The target is a DUF982 domain-containing protein from Phyllobacteriaceae: MTGLIRFERPVVVQVSRRSSERIVFDVNDAAAILLRDLHHETDKRRIAMDTCLQVLRGKTHPPAARRAFVAAALEARILRGD

The starting antibody Fv, with its heavy chain (HC) and light chain (LC) each numbered sequentially: VH: EVQLVQSGAEVKKPGASVKVSCKASGYTFTSGTMYWVRQAPGQGLEWIGEINPKNGNTNFNEKFKSRATLTVDTSTSTAYLELSSLRSEDTAVYYCARGVFADYWGQGTLVTVSS VL: DIQMTQSPSSLSASVGDRVTITCKASQNIWFLLAWFQQKPGKAPKGLIYSAENLLSGVPSRFSGSGSGTDFTLTISSLQPEDFATYYCQQVYKDPLTFGQGTKVEIK

Every structure and binding outcome here is a computed prediction, with no experiment behind it.

## Variant 1: HC 31 and 33

The predicted affinity of the HC S31→D, T33→F variant comes out behind the starting design, our first running best. In CDR-H1, HC S31 hydrogen-bonds to the target's R46 and HC T33 to its D50. The new aspartate and phenylalanine rest against target I47 and Q54 instead, and the binder shifts. Losing both bonds may outweigh the gains, which include a salt bridge from HC D103 to target R46.

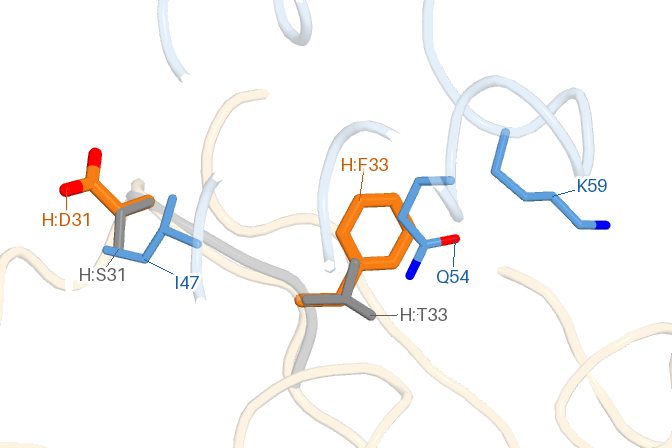
HC S31→D and T33→F near target I47, Q54 and K59, with the old binder laid onto the new pose (old side chains gray, new ones orange, target residues blue). In every panel, a dashed line is a polar contact in that particular model; the text follows the consensus of the predictions, so the two can differ.

## Variant 2: HC 100 and LC 93

For predicted binding, HC V100→L with LC K93→R is inconsequential. The longer leucine in CDR-H3 keeps valine's contacts with target D50 and L53 and also reaches R57, whose backbone accepts a hydrogen bond from the new arginine. HC N59 loses its bond to target K59, perhaps cancelling the benefit. The starting design stays.

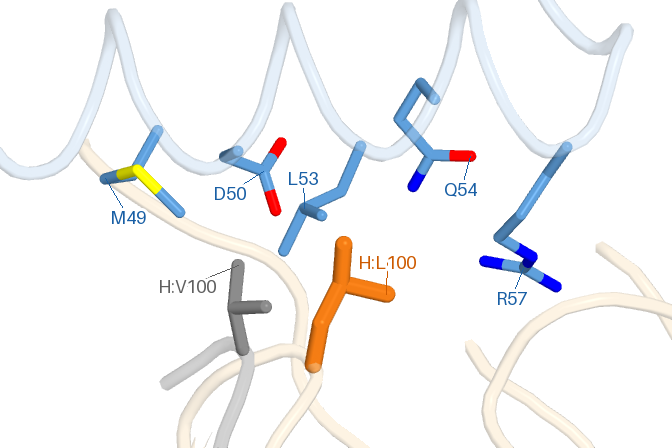
HC V100→L with target M49, D50, L53, Q54 and R57.

## Variant 3: HC 33 and 100, LC 92

Combining HC T33→F, HC V100→L and LC Y92→N renders the binder far less potent in the prediction. No reliable pose emerges, so there are no new contacts to read. The phenylalanine gives up the hydrogen bond to target D50, while the replaced tyrosine only grazed L56 and R57. Neither fact explains so large a drop.

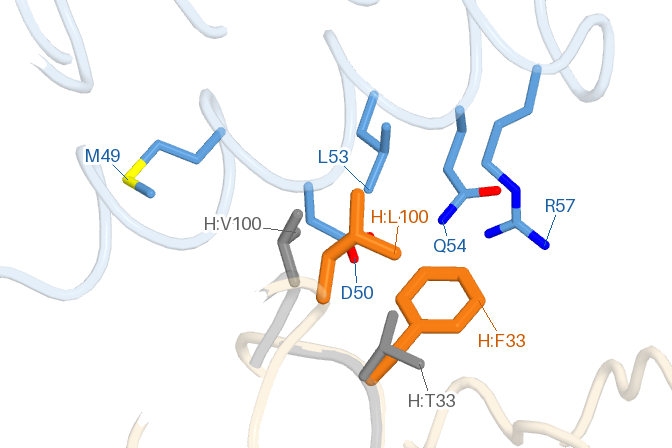
HC V100→L and T33→F laid onto the earlier design's pose, near target M49, D50, L53, Q54 and R57.

## Variant 4: HC 33 and 100, LC 32

Here's the deal with HC T33→F, HC V100→L and LC L32→A: the variant is predicted to bind far better, and becomes the running best. In a shifted pose, HC F33 lies against target Q54 and K59. HC L100 covers L53, Q54 and R57, and its backbone takes over hydrogen bonding to D50.

LC L32 used to press on target L53 and L56, but alanine only brushes L53, which HC F101 now reaches. The same HC pair fared badly in variant 3, so trimming this CDR-L1 side chain may give the larger residues room to settle.

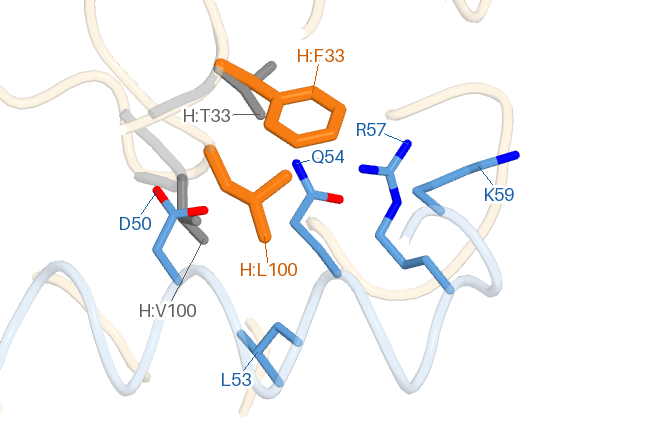
HC V100→L and T33→F with target D50, L53, Q54, R57 and K59, the old binder laid onto the new pose.

## Variant 5: HC 32 and LC 53

With HC G32→F and LC N53→S, predicted affinity comes out ahead, and both mutations carry forward. The glycine had no lasting contact, whereas phenylalanine sits against target I47 and D50, plausibly covering unused helix surface. In CDR-L2, serine trades asparagine's hydrogen bond to the backbone of target L35 for one to R45, which LC Y49 now bonds to as well. Either mutation could be responsible.

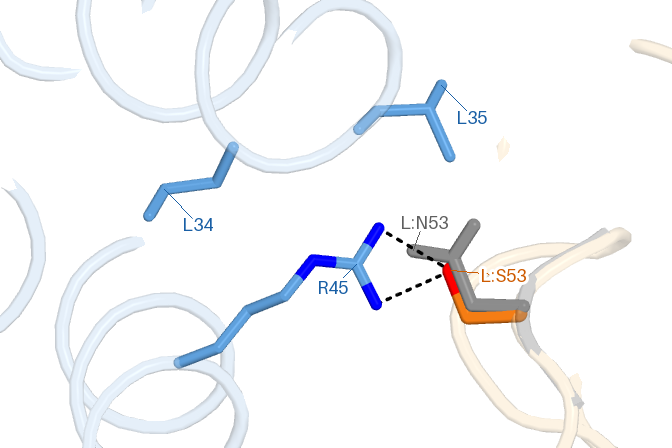
LC N53→S with target L34, L35 and R45.

## Variant 6: HC 31 and 99

HC S31→T with HC G99→W is very harmful to predicted binding, and the model cannot place the binder with confidence. The original serine only skims target I47, and the glycine D50. Serine to threonine is a modest step, so the likelier culprit is tryptophan, which may not fit where CDR-H3 passes the helix.

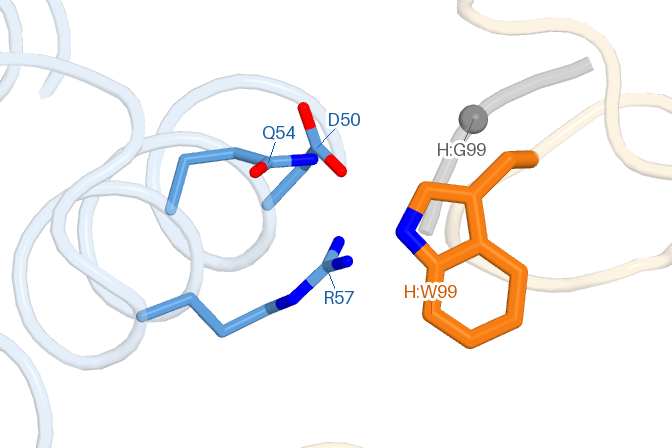
HC G99→W with target D50, Q54 and R57.

## Variant 7: HC 32 and 33

HC F32→I and F33→L leave the binder much less potent in the model. Isoleucine still touches target I47 and D50, but leucine keeps only Q54 and lets go of K59. LC W30 also loses target L53. Both replacements are hydrophobic, which suggests that the reach or flat shape of a ring matters at one or both sites.

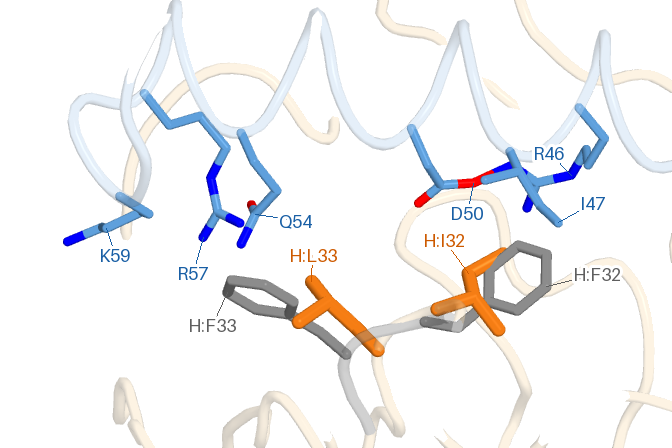
HC F32→I and F33→L with target R46, I47, D50, Q54, R57 and K59.

## Variant 8: HC 31 and 33

The HC S31→D, F33→Q variant is predicted to bind far worse. Aspartate makes closer contact with target I47 than serine did, though that nonpolar side chain offers its charge no partner. Glutamine keeps target Q54 but loses K59, and LC W30 leaves target A31 and L53. A flexible amide may be a poor substitute for a ring beside lysine's carbon chain.

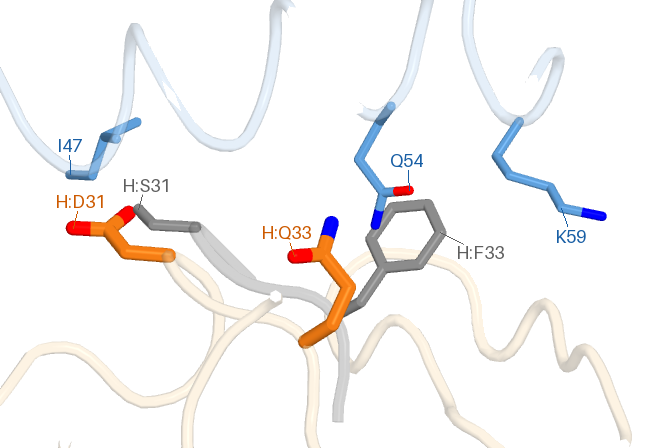
HC F33→Q and S31→D with target I47, Q54 and K59.

## Variant 9: HC 33, LC 49 and 55

Modelled affinity for HC F33→Y, LC Y49→F and LC L55→T falls far behind the running best. Without its hydroxyl, framework residue LC 49 loses hydrogen bonds to target E41 and R45, and it no longer contacts M49. The shorter threonine hardly reaches target R46, where leucine sat snugly. HC Y33 loses target K59 despite keeping a ring. All three losses could contribute.

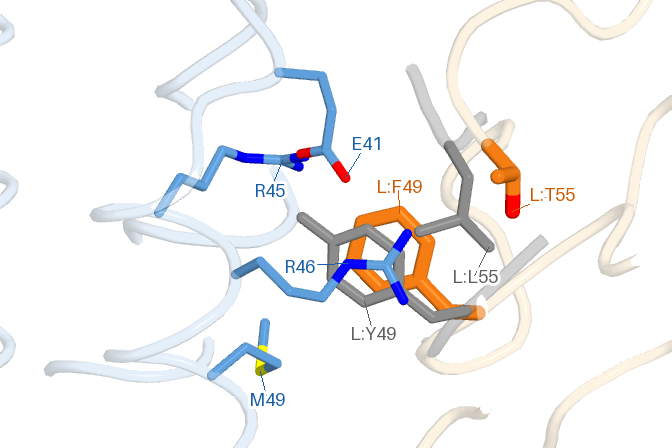
LC Y49→F and L55→T with target E41, R45, R46 and M49.

## Variant 10: HC 98, LC 53 and 55

For computed binding, HC R98→Y with LC S53→K and L55→F does serious harm, leaving no dependable pose. Removing HC R98 takes a positive charge away from target R46, but the lysine introduces another where serine bonded to R45. Phenylalanine also adds bulk where leucine met R46. Repulsion and crowding are both possible causes.

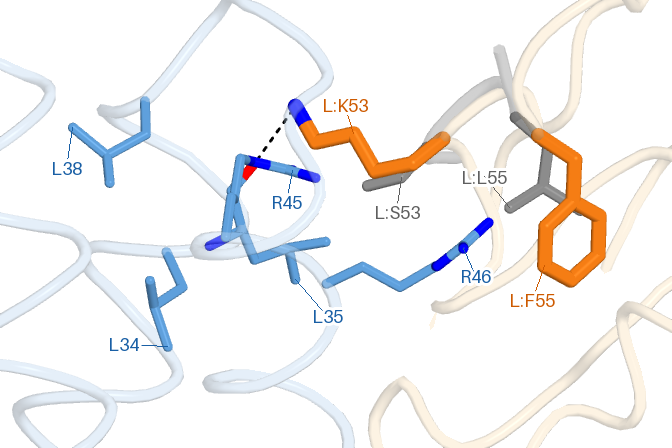
LC S53→K and L55→F with target L34, L35, L38, R45 and R46.

## Variant 11: HC 101 and LC 55

HC F101→I and LC L55→W make the binder far less potent by prediction, and its placement becomes uncertain. HC F101 had spanned target M49 and L53, a hydrophobic patch that isoleucine may be too short to cover. Tryptophan could also be too large for leucine's spot against target R46.

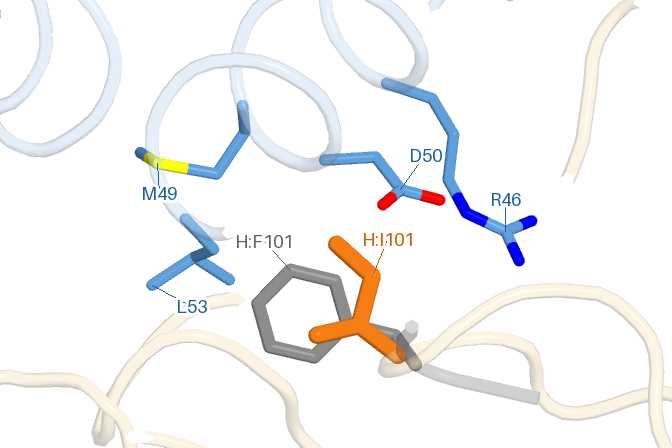
HC F101→I with target R46, M49, D50 and L53.

## Variant 12: HC 98 and LC 94

Take HC R98→Q with LC D94→E, and the binder is expected to bind far worse. Locally, the chemistry looks fine: glutamine replaces a like-charge encounter with target R46 with a hydrogen bond, and glutamate keeps the salt bridges to R57 and K59. The cost may lie elsewhere, since HC F33 loses target K59, HC L100 loses R57 and HC F101 loses M49.

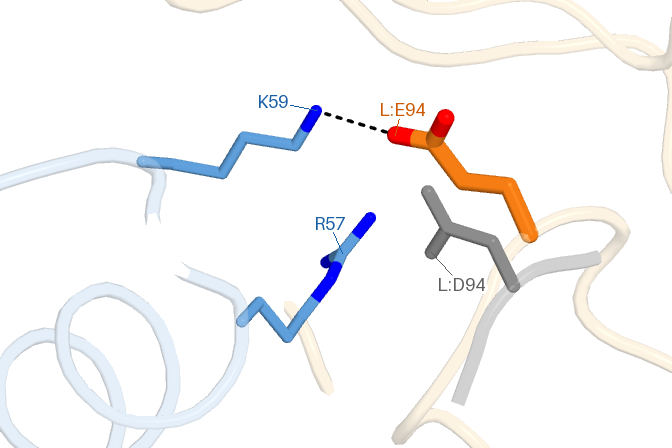
LC D94→E with target R57 and K59.

## Variant 13: HC 101, LC 92 and 96

The predicted affinity of HC F101→M with LC Y92→S and L96→G trails the running best by a wide margin. Methionine holds target L53 but not M49, and glycine removes the side chain that supported R57. LC 92 only grazes target R57 either way. HC L100 also loses its backbone bond to target D50, so a looser fit along the helix is a likely explanation.

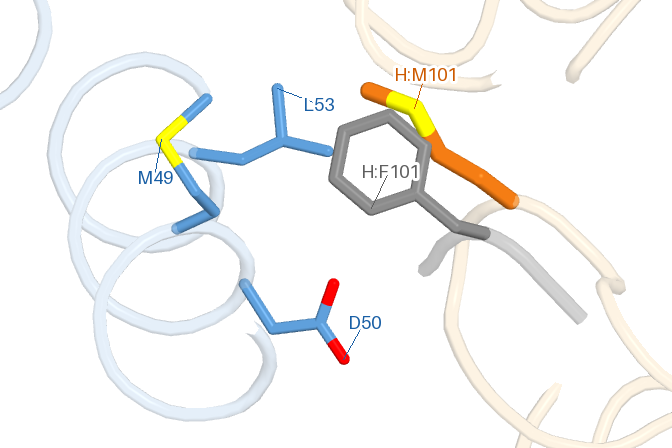
HC F101→M with target M49, D50 and L53.

## Variant 14: LC 31 and 92

LC F31→M with LC Y92→P is strongly detrimental to predicted binding. The phenylalanine in CDR-L1 bridges target A31, L35 and M49, while methionine retains only L35. HC F101 loses target M49 too, leaving that hydrophobic patch less covered. Proline, like tyrosine, scarcely meets target R57, though it could alter the shape of CDR-L3.

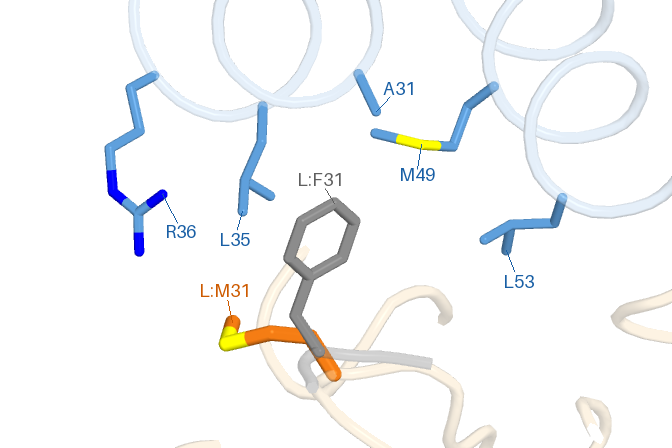
LC F31→M with target A31, L35, R36, M49 and L53.

## Variant 15: HC 101 and LC 31

HC F101→V and LC F31→I render the binder much less potent in the calculation. Valine contacts target R46 in place of M49 and L53, and isoleucine keeps L35 but drops A31 and M49. Both rings had converged on target M49, and these smaller, branched side chains seem unable to reach it.

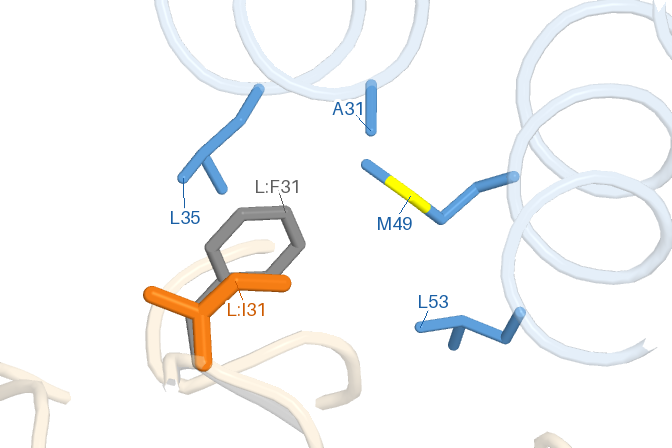
LC F31→I with target A31, L35, M49 and L53.

## Variant 16: HC 102 and LC 92

As for HC A102→S with LC Y92→N, the variant is predicted to bind better and takes over as the running best. HC 102 has no stable target contact before or after, and LC 92 still just brushes target R57. Nearby, LC F31 gains target L53 as LC W30 loses A31 and L53. The contacts don't clearly explain the improvement, but LC Y92→N was also in variant 3, so its value may depend on its neighbors.

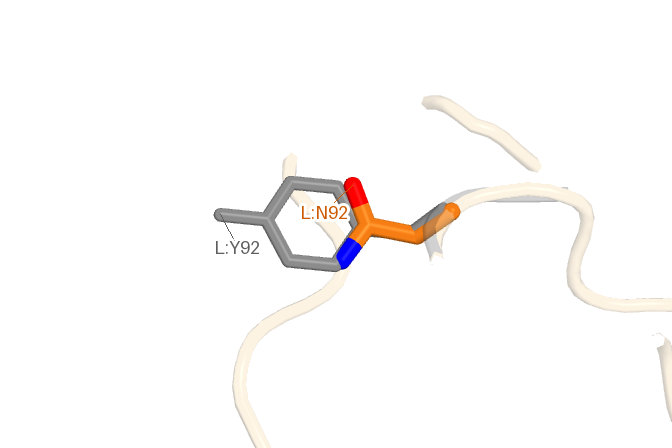
LC Y92→N, with no target residue close enough to be drawn.

## Variant 17: HC 98, LC 31 and 54

With HC R98→L, LC F31→Y and LC L54→Y, predicted affinity comes out far behind, and no convincing pose is found. Tyrosine at LC 31 may push a hydroxyl into the nonpolar patch of target A31, L35, M49 and L53. LC L54 had little contact beyond a touch of target E41. Once again, removing HC R98's charge from beside target R46 brings no rescue.

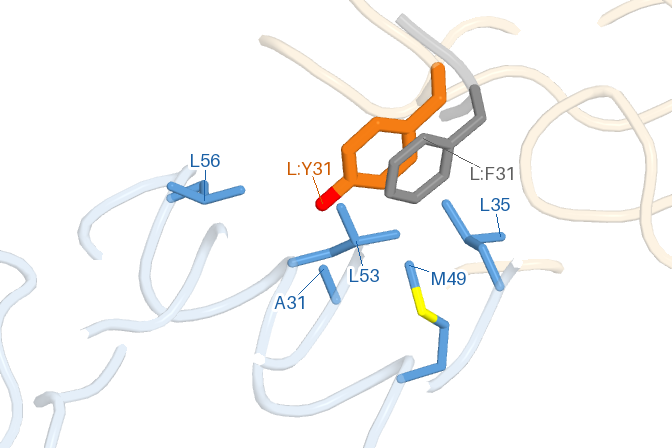
LC F31→Y with target A31, L35, M49, L53 and L56.

## Variant 18: HC 32 and LC 49

For modelled binding, HC F32→M with LC Y49→K is highly damaging, and the pose is unresolved. Methionine replaces the ring on target I47 and D50. Lysine replaces a tyrosine that bonded to target E41 and R45 and lay against R46 and M49. It might pair with E41, but the two arginines would probably repel it.

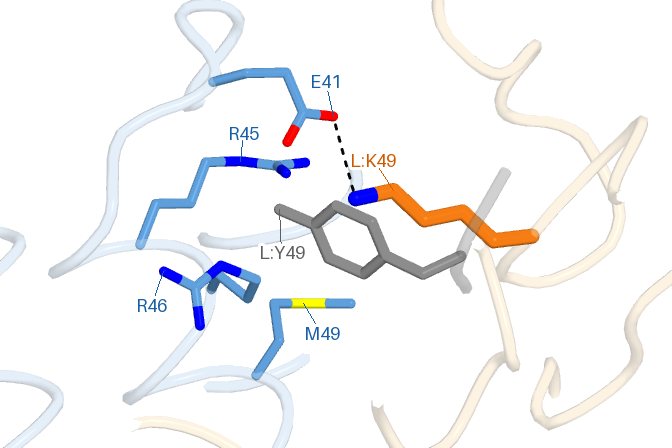
LC Y49→K with target E41, R45, R46 and M49.

## What this target wants

The best design overall is variant 16, carrying HC G32→F, T33→F, V100→L and A102→S, plus LC L32→A, N53→S and Y92→N. It has a confidently modelled interface and is predicted to bind far better than the start.

Its sequence: VH: EVQLVQSGAEVKKPGASVKVSCKASGYTFTSFFMYWVRQAPGQGLEWIGEINPKNGNTNFNEKFKSRATLTVDTSTSTAYLELSSLRSEDTAVYYCARGLFSDYWGQGTLVTVSS VL: DIQMTQSPSSLSASVGDRVTITCKASQNIWFALAWFQQKPGKAPKGLIYSAESLLSGVPSRFSGSGSGTDFTLTISSLQPEDFATYYCQQVNKDPLTFGQGTKVEIK

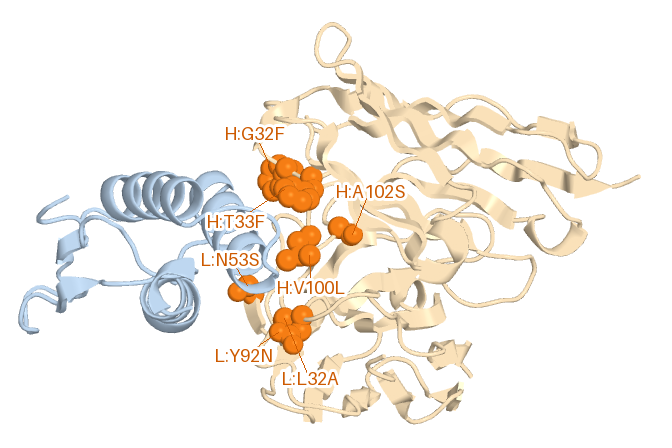
The whole final complex, with the target pale blue, the binder pale orange and side chains that differ from the start as orange spheres.

The predictions favor broad hydrophobic coverage of the target's helices. Phenylalanines at LC 31 and HC 101 share target M49 and L53, with LC F31 extending to A31 and L35. Two more, at HC 32 and 33, cover target I47 and D50, and Q54 and K59. Leucine at HC 100 lies along target L53, Q54 and R57, apparently helped by a small residue at LC 32.

Around that core, the target's basic residues suit acidic or hydrogen-bonding partners. LC D94 pairs with target R57 and K59, HC E50 with R57, and HC D103 with R46. LC Y49 and S53 offer hydroxyls to target R45, while leucines at LC 55 and 96 support R46 and R57.

The predictions disfavor replacing any of the four phenylalanines or LC Y49, adding bulk at HC 99 or LC 55, and putting lysine near target R45. Every variant replacing HC R98 also fares badly, despite that residue's like charge beside target R46. Because the mutations always come in groups, these preferences are inferences, best read as support for this combination of side chains.